# Side-chain swaps in an antibody against a plasmid stabilization protein

Our target is a bacterial plasmid stabilization protein: MNYAARWQLVVDRDVHKTLQRFPKKDADRILSAIAEMATNPYSGDVSKMRGEREVWRRRVGPYRIFYEVLLPQRTVHIFRLVRRTSTTY

We start from this antibody Fv, with heavy (HC) and light (LC) chains each numbered sequentially: VH: QVQLVQSGAEVKKPGASVKVSCKAFGYDDWTFPIHWVRQAPGQGLEWVGWINLLFNNTNYAQKFQGRVTMTRDTSISTAYMELSRLRSDDTAVYYCARMESRYFTLDIWGQGTMVTVSS VL: DIQMTQSPSSVSASVGDRVTIACRASESISKWFNWYQQRPGKAPQLLIYAISKLESGVPSRFSGSGSGTDFTLTINSLQPEDFATYYCQQNYRNPYTFGGGTKLEIK

Co-folded model of the target and the binder:
């Protein structure tokens, strides 16, 4: 069911610029993970952020993708992308 | 300064197809959706659908489902809308517009492409 | 689909007048409500977003208000460049829909 259930993906400019700085292999993996959100924004290694309504985090290796799920608009807004290179929690 | 520049006017016969282009200038990112909105002569605005330039995913208004195809070519920063099996009531100006990520508004519009369908 | 109903469909007014345009949504749409201005022969332009926020470069004589289902665009002290067609729009739920438009004409 892809035509009636499709989510609009909106990626902040800053996230896209951050992606351009990563190795191509990693950027492609992150883009693939974001593309999956168009059919299911809750798939993958995801966590809902405490204290935030419909703000989620998806883990892709050392990377974390922060996004908001806007149900009425049928939109996933990807607003932050970080790389965690430390061993800390 | 972002600009959307559309292809020129088209005259078509009923049953034909038309493909309108929308090229983005002045931006080096392609993260925003492009919406297509049409306006028949003397009429209001009608939403056709959107395409996300980065992920090539689409959503069409039910009225156009099965007749419209939205595509893109990221190498030239261009979105396309193709409408098939044209009827006289498809005569309209077709606009592309950028949706910005903060309030999801259509803040930048192309100049419009007149498509005339006549026998 | 959410229907957006504008009234009036046209207004005749003079420079310096105050004009009010109404828009009603068929269901509550929260803050996801916008106004566009279209001058003759031109593409629409975003005028007001999120009910009452003015787009950059829009003169302060324009204001938006409302909540839920009932929204209003007000133009104080009409100027010659304000004679245009105004469209409301909801971007609360796909498909995003527009009002039928209000044509503002010089008297």

Every structure and binding outcome here is computed, and none has been measured.

## The light chain and the target's strands

Our first trial is LC W32L+R93G. The tryptophan rests against target Q73, and the arginine against target P72. Introduced into the starting design, the pair produces a predicted gain in binding and becomes our baseline. Both new residues only graze the target, but LC N91 and N94 gain hydrogen bonds to target Q73 and P72. Less bulk may let the loop settle closer.

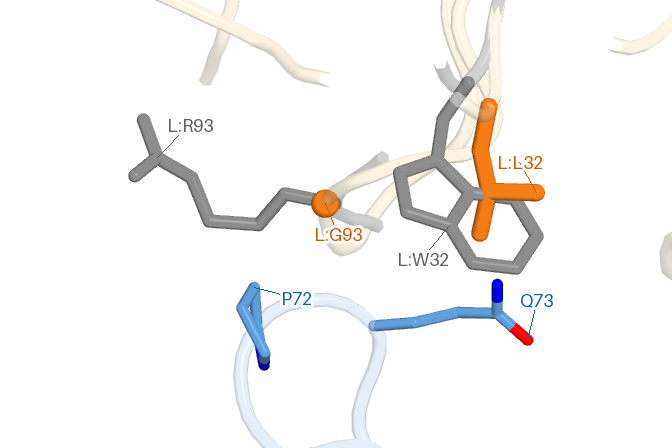
LC W32L+R93G near target P72 and Q73, with old side chains gray, new ones orange and target residues blue. In every panel, a dashed line is a polar contact in that particular model; a bond that most other predictions lack is treated as absent in the text.

Next comes HC N57V + LC Y92L. The asparagine hydrogen-bonds to the backbone of target W7; the tyrosine leans on target P72 and bonds backbone to backbone with Q73. For predicted binding, this is strongly detrimental. No reliable pose emerges, so we have no contacts to explain it.

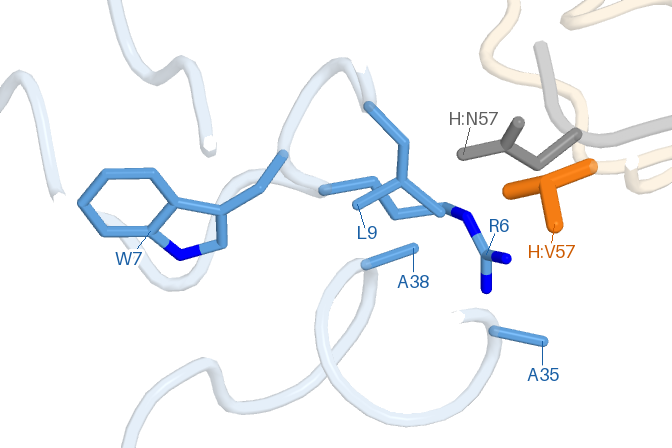
HC N57V near target W7, L9 and A38.

Now take HC W50Y + LC N91L. The tryptophan covers target W7 and Q8, while the asparagine's backbone bonds to target Q73. Under these swaps, computed affinity drops sharply. The binder cannot be placed with confidence, and either swap could be responsible.

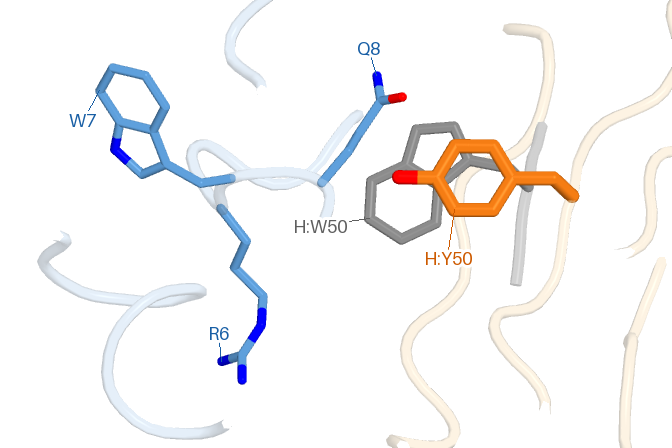
HC W50Y beside target R6, W7 and Q8.

HC F104M + LC Y92L replaces two rings, one against target L70 and H77, the other against target P72. After this, the binder is expected to show a large loss in affinity. Lost aromatic packing is a possible cause, but the pose is uncertain.

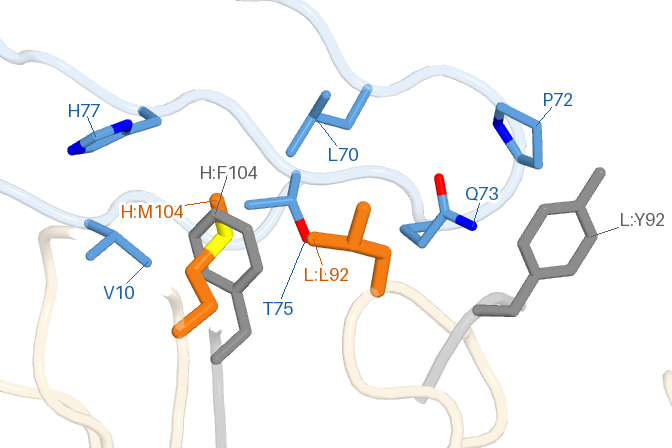
HC F104M + LC Y92L with target L70, P72, Q73 and H77.

In HC D28Y + LC Y92V, we change an aspartate with no stable contact and, again, the tyrosine on target P72. Modelling suggests that this greatly loosens binding. We get no dependable structure, though suspicion gathers around losing that tyrosine.

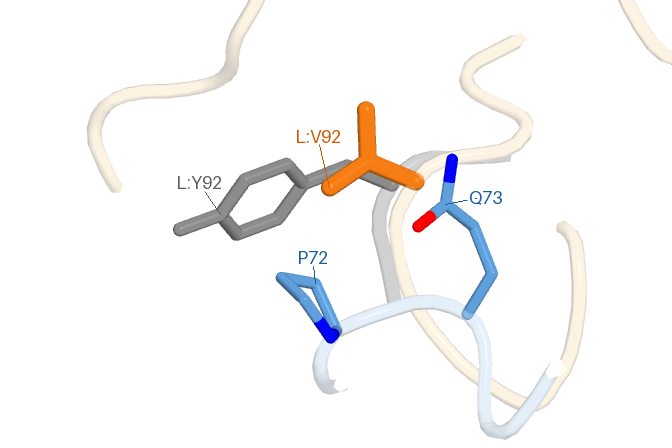
LC Y92V beside target P72 and Q73.

Consider HC T31Q + LC G93L. The threonine sits against target H16, and the glycine skims target P72 and Q73. Introduced into the baseline, the pair produces a large predicted loss. Both side chains grow, but without a trustworthy pose, crowding is only a guess.

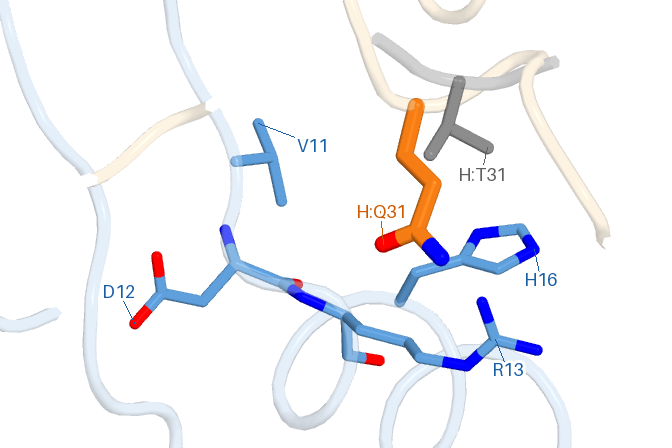
HC T31Q near target V11, R13 and H16.

## Around the second heavy-chain loop

We turn to HC F32L+N57Q. The phenylalanine has no lasting target contact, and the asparagine bonds to the backbone of target W7. For predicted binding, the pair is beneficial, and we carry both swaps forward. The leucine only brushes target V11, but the glutamine bonds to the backbones of target W7 and L9 and lies against Q8 and L9. Its longer reach probably helps the amide meet this strand, though we cannot separate the two swaps.

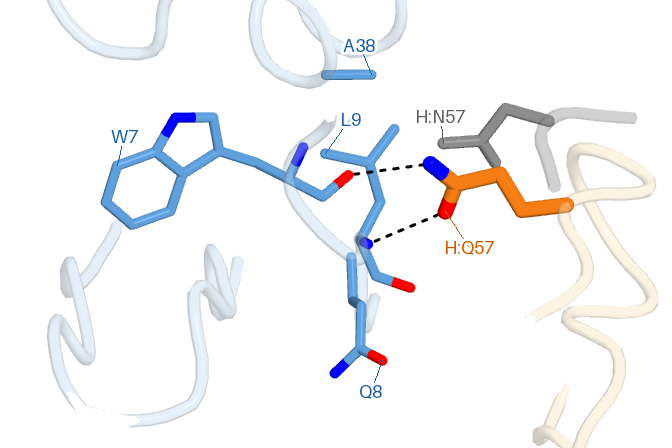
HC N57Q alongside target W7, Q8 and L9.

In HC L54V + LC N94Q, the leucine starts against target V11 and H16, the asparagine against target Q73. Under these swaps, modelled affinity falls steeply. The valine just reaches target L31, and the new glutamine bonds to the backbones of target Q73 and R74. But the pose shifts and HC Q57 loses both its bonds to the target backbone, which probably outweighs the gains.

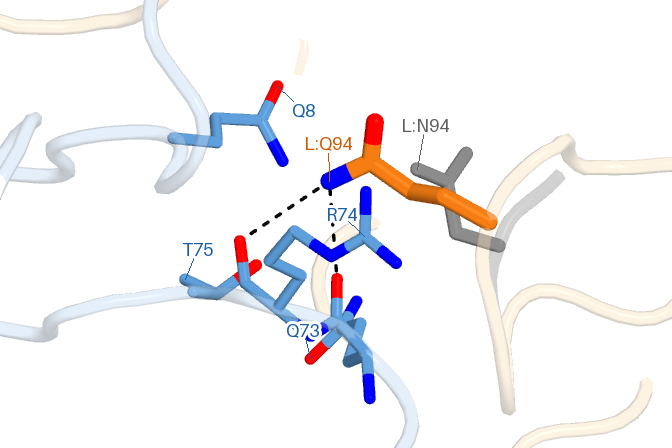
LC N94Q near target Q73, R74 and T75.

What about HC L32V+F55M? The leucine grazes target V11, and the phenylalanine nestles among target L9, V11, L31, I34 and A35. After these swaps, we expect lower affinity than the baseline's. The valine makes no stable contact, and the methionine keeps only target L9, I34 and A35. A broad ring may cover this hydrophobic patch better than a flexible chain.

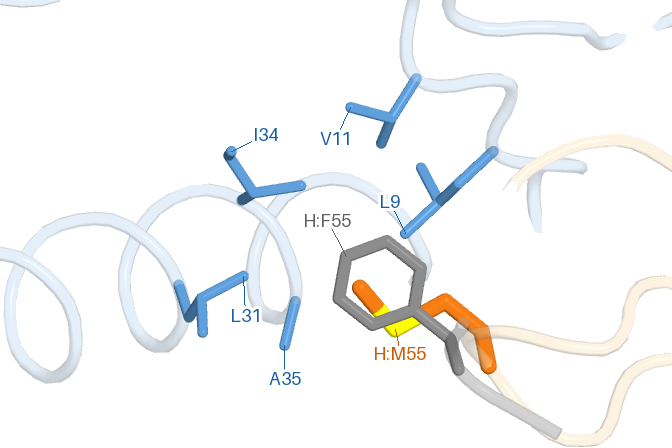
HC F55M among target L9, V11, L31, I34 and A35.

## The third loops and the target's charged stretch

Our next trial is HC F104Q + LC Y96Q. The phenylalanine contacts target V10, L70 and H77, while the tyrosine touches and hydrogen-bonds to target Q73. The modelled complex suggests essentially unchanged binding, so the baseline stays. LC Q96 loses contact, but HC Q104 now bonds to target Q73, perhaps compensating.

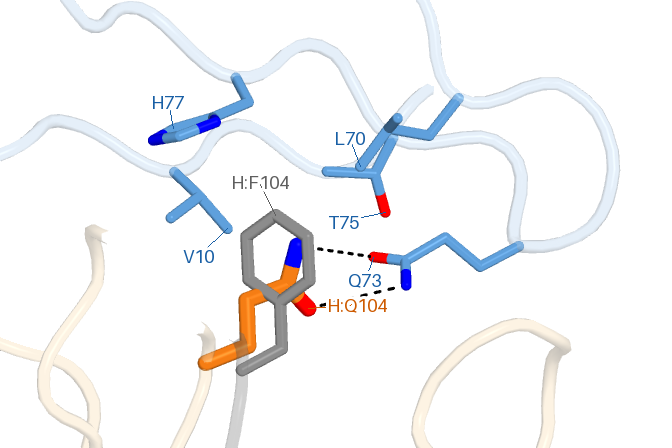
HC F104Q with target V10, L70, Q73 and H77.

Then we have HC D29F+L32H. The aspartate lies against target R13 and bonds to H16; the leucine skims target V11. Introduced into the baseline, the pair produces a computed gain in binding, and we keep it. Neither new residue holds a steady target contact, so the benefit looks indirect. HC R102 gains salt bridges to target D12 and D14, while HC D28 loses its bridge to target R13.

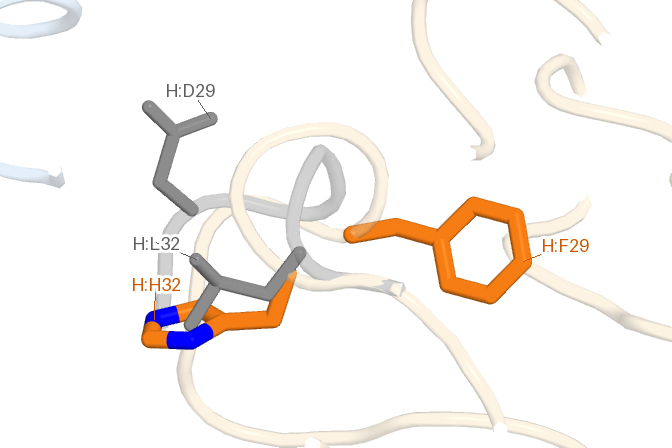
HC D29F+L32H, with the old binder laid onto the new pose and no target residue close enough to draw.

Now HC Q57L + LC Y92L. The glutamine touches target A5 and Q8 and bonds to the W7 and L9 backbones; the tyrosine rests on target P72. For predicted binding, this is detrimental. HC L57 meets target R6, L9 and A38, and its backbone bonds to Q8, but its side chain cannot replace the amide's hydrogen bonds. LC L92 keeps the backbone bond to target Q73 but leaves P72. Either loss could matter.

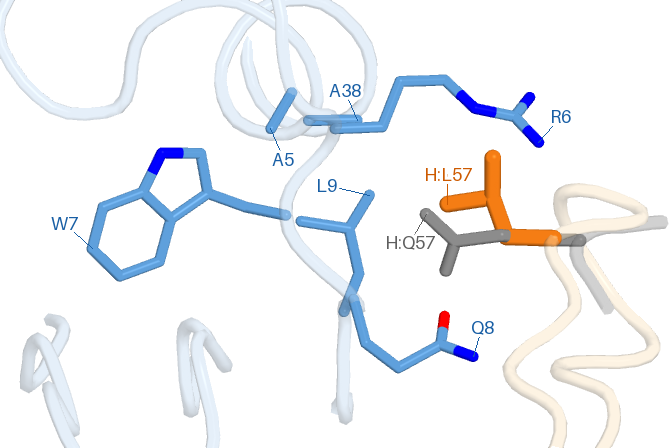
HC Q57L near target R6, W7, Q8 and L9.

HC T31S+R102K changes the threonine on target H16 and the arginine bridging target D12 and D14. Under these swaps, computed affinity hardly moves, and we keep the baseline. The serine still meets target H16, while the lysine only brushes target D12 and H77. Those salt bridges may be worth less than they appear, perhaps because the arginine also sits near the target's positive R13.

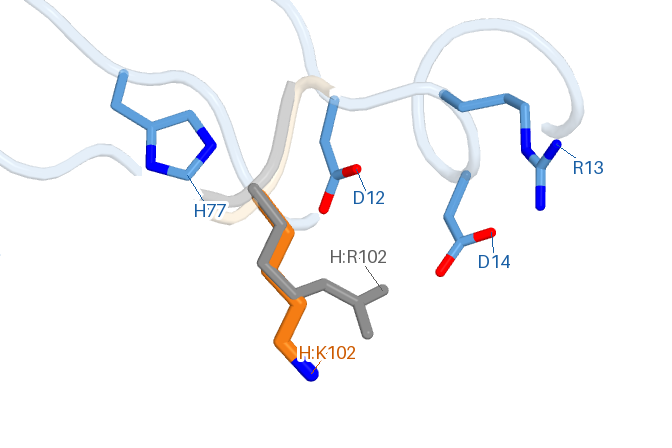
HC R102K with target D12, R13, D14 and H77.

## Around the target's P72 and Q73

In LC G93Y+Y96L, we replace the glycine that skims target P72 and Q73, and the tyrosine bonded to Q73. After this, the binder is predicted to roughly match the baseline, which stands. The leucine loses contact, but the new tyrosine lies against target P72. So LC position 93 can apparently accept bulk, at least in this pairing.

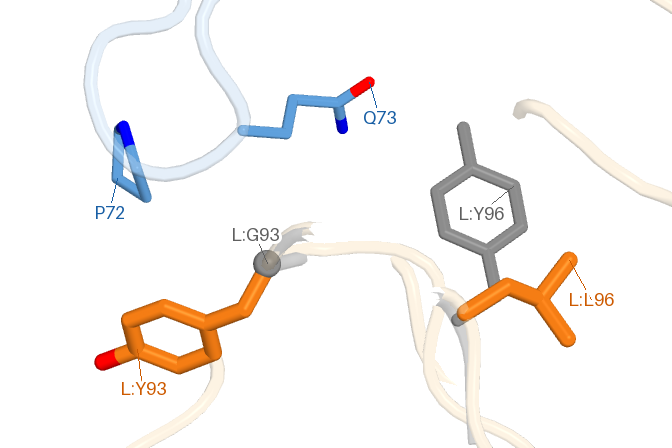
LC G93Y+Y96L beside target P72 and Q73.

Next, HC R102Q + LC Y96D alters the arginine paired with target D12 and D14, and the same tyrosine on target Q73. The modelled complex suggests much looser binding. Neither new residue keeps a stable contact. Since earlier trials give up these contacts at little cost, I suspect charge: the binder becomes more negative while facing two target aspartates.

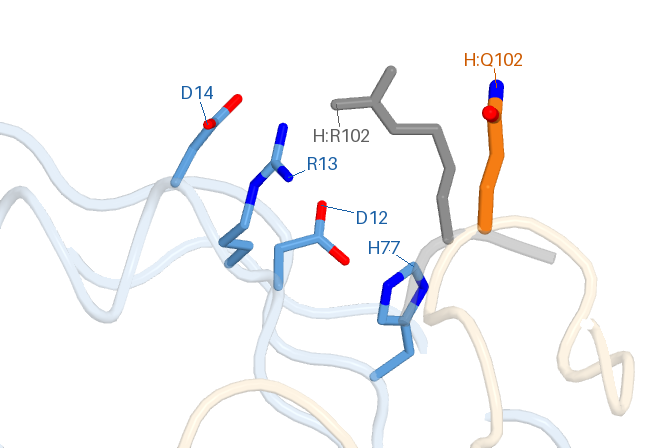
HC R102Q near target D12, R13 and D14.

With HC F55L + LC Y92F, we change the ring on target L9, I34 and A35, and take the hydroxyl off the ring on target P72. Introduced into the baseline, this produces a large predicted loss. No pose is convincing, though the result fits a need for broad coverage of the hydrophobic patch.

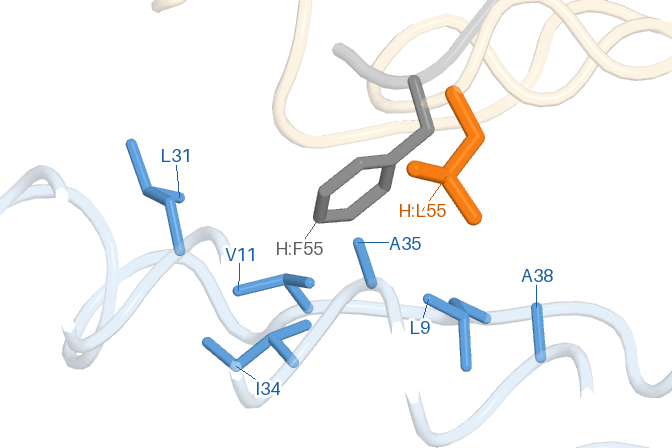
HC F55L among target L9, I34 and A35.

Take HC D28N + LC Y92L. The aspartate just reaches target Q20; the tyrosine contacts target P72 and bonds through its backbone to Q73. For computed binding, the pair is strongly detrimental. The asparagine remains peripheral, and the leucine touches target P72 and Q73 without the hydrogen bond. HC S101 also loses target D12 and R13, suggesting a disturbance across the interface.

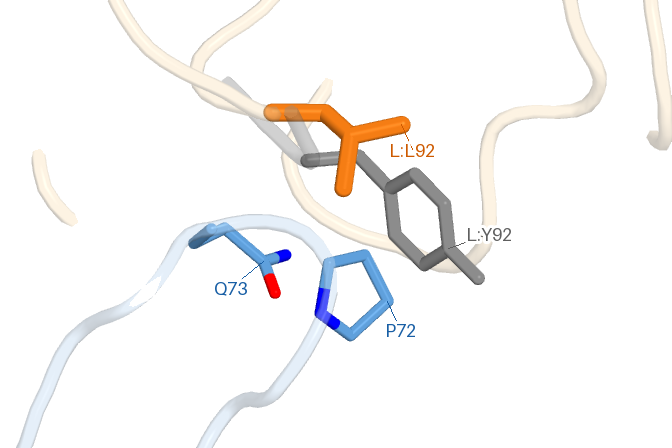
LC Y92L beside target P72 and Q73.

In LC N94P+Y96R, both old residues meet target Q73, the asparagine by packing and the tyrosine by a hydrogen bond. Under these swaps, predicted affinity moves far downward. The proline keeps its contact, the arginine finds none, and the heavy chain loses contacts with target V10, D12 and R13. A stiffer loop or an unpartnered charge may be to blame.

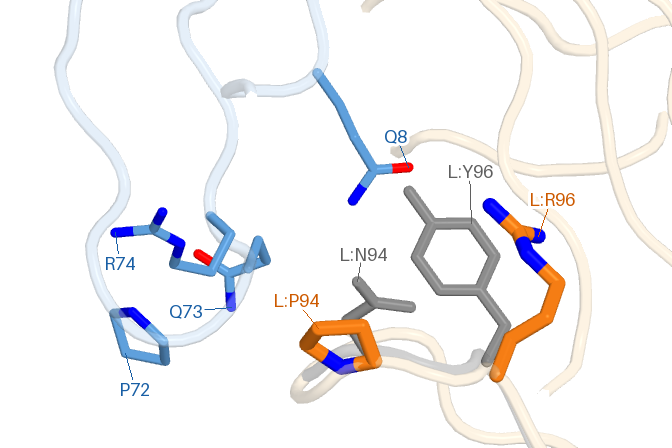
LC N94P+Y96R near target Q8, P72, Q73 and R74.

## The whole interface

Our best design carries HC D29F+F32H+N57Q and LC W32L+R93G. It has a confidently modelled interface and is predicted to bind far better than the start: VH: QVQLVQSGAEVKKPGASVKVSCKAFGYDFWTHPIHWVRQAPGQGLEWVGWINLLFNQTNYAQKFQGRVTMTRDTSISTAYMELSRLRSDDTAVYYCARMESRYFTLDIWGQGTMVTVSS VL: DIQMTQSPSSVSASVGDRVTIACRASESISKLFNWYQQRPGKAPQLLIYAISKLESGVPSRFSGSGSGTDFTLTINSLQPEDFATYYCQQNYGNPYTFGGGTKLEIK

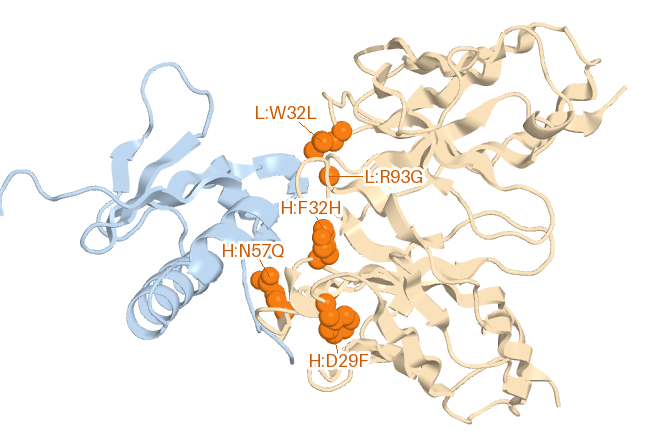
The final complex, with the target pale blue, the binder pale orange and side chains that differ from the start as orange spheres.

So what does this target want? Our swaps all come in pairs, so each preference is an inference. In the heavy chain, the predictions favor a glutamine at 57 to bond to the target backbone, a phenylalanine at 55 on the hydrophobic patch, and a tryptophan at 50 over target Q8 and V10. They also favor HC F29 with H32, though neither touches the target steadily.

In the light chain, they favor L32 with G93, and a third loop that holds target P72 and Q73 through N91, Y92 and N94. Every trial that replaces LC Y92 fares worse.

There is some latitude: in their pairings, HC S31, K102 and Q104 are tolerated, as are LC Y93 and uncharged replacements at LC 96. The predictions steer us away from aliphatic side chains at HC 55, HC 57 and LC 92, from either charge at LC 96, and from new hydrogen bonds that come at the cost of the grip on the target's W7 and L9 backbone.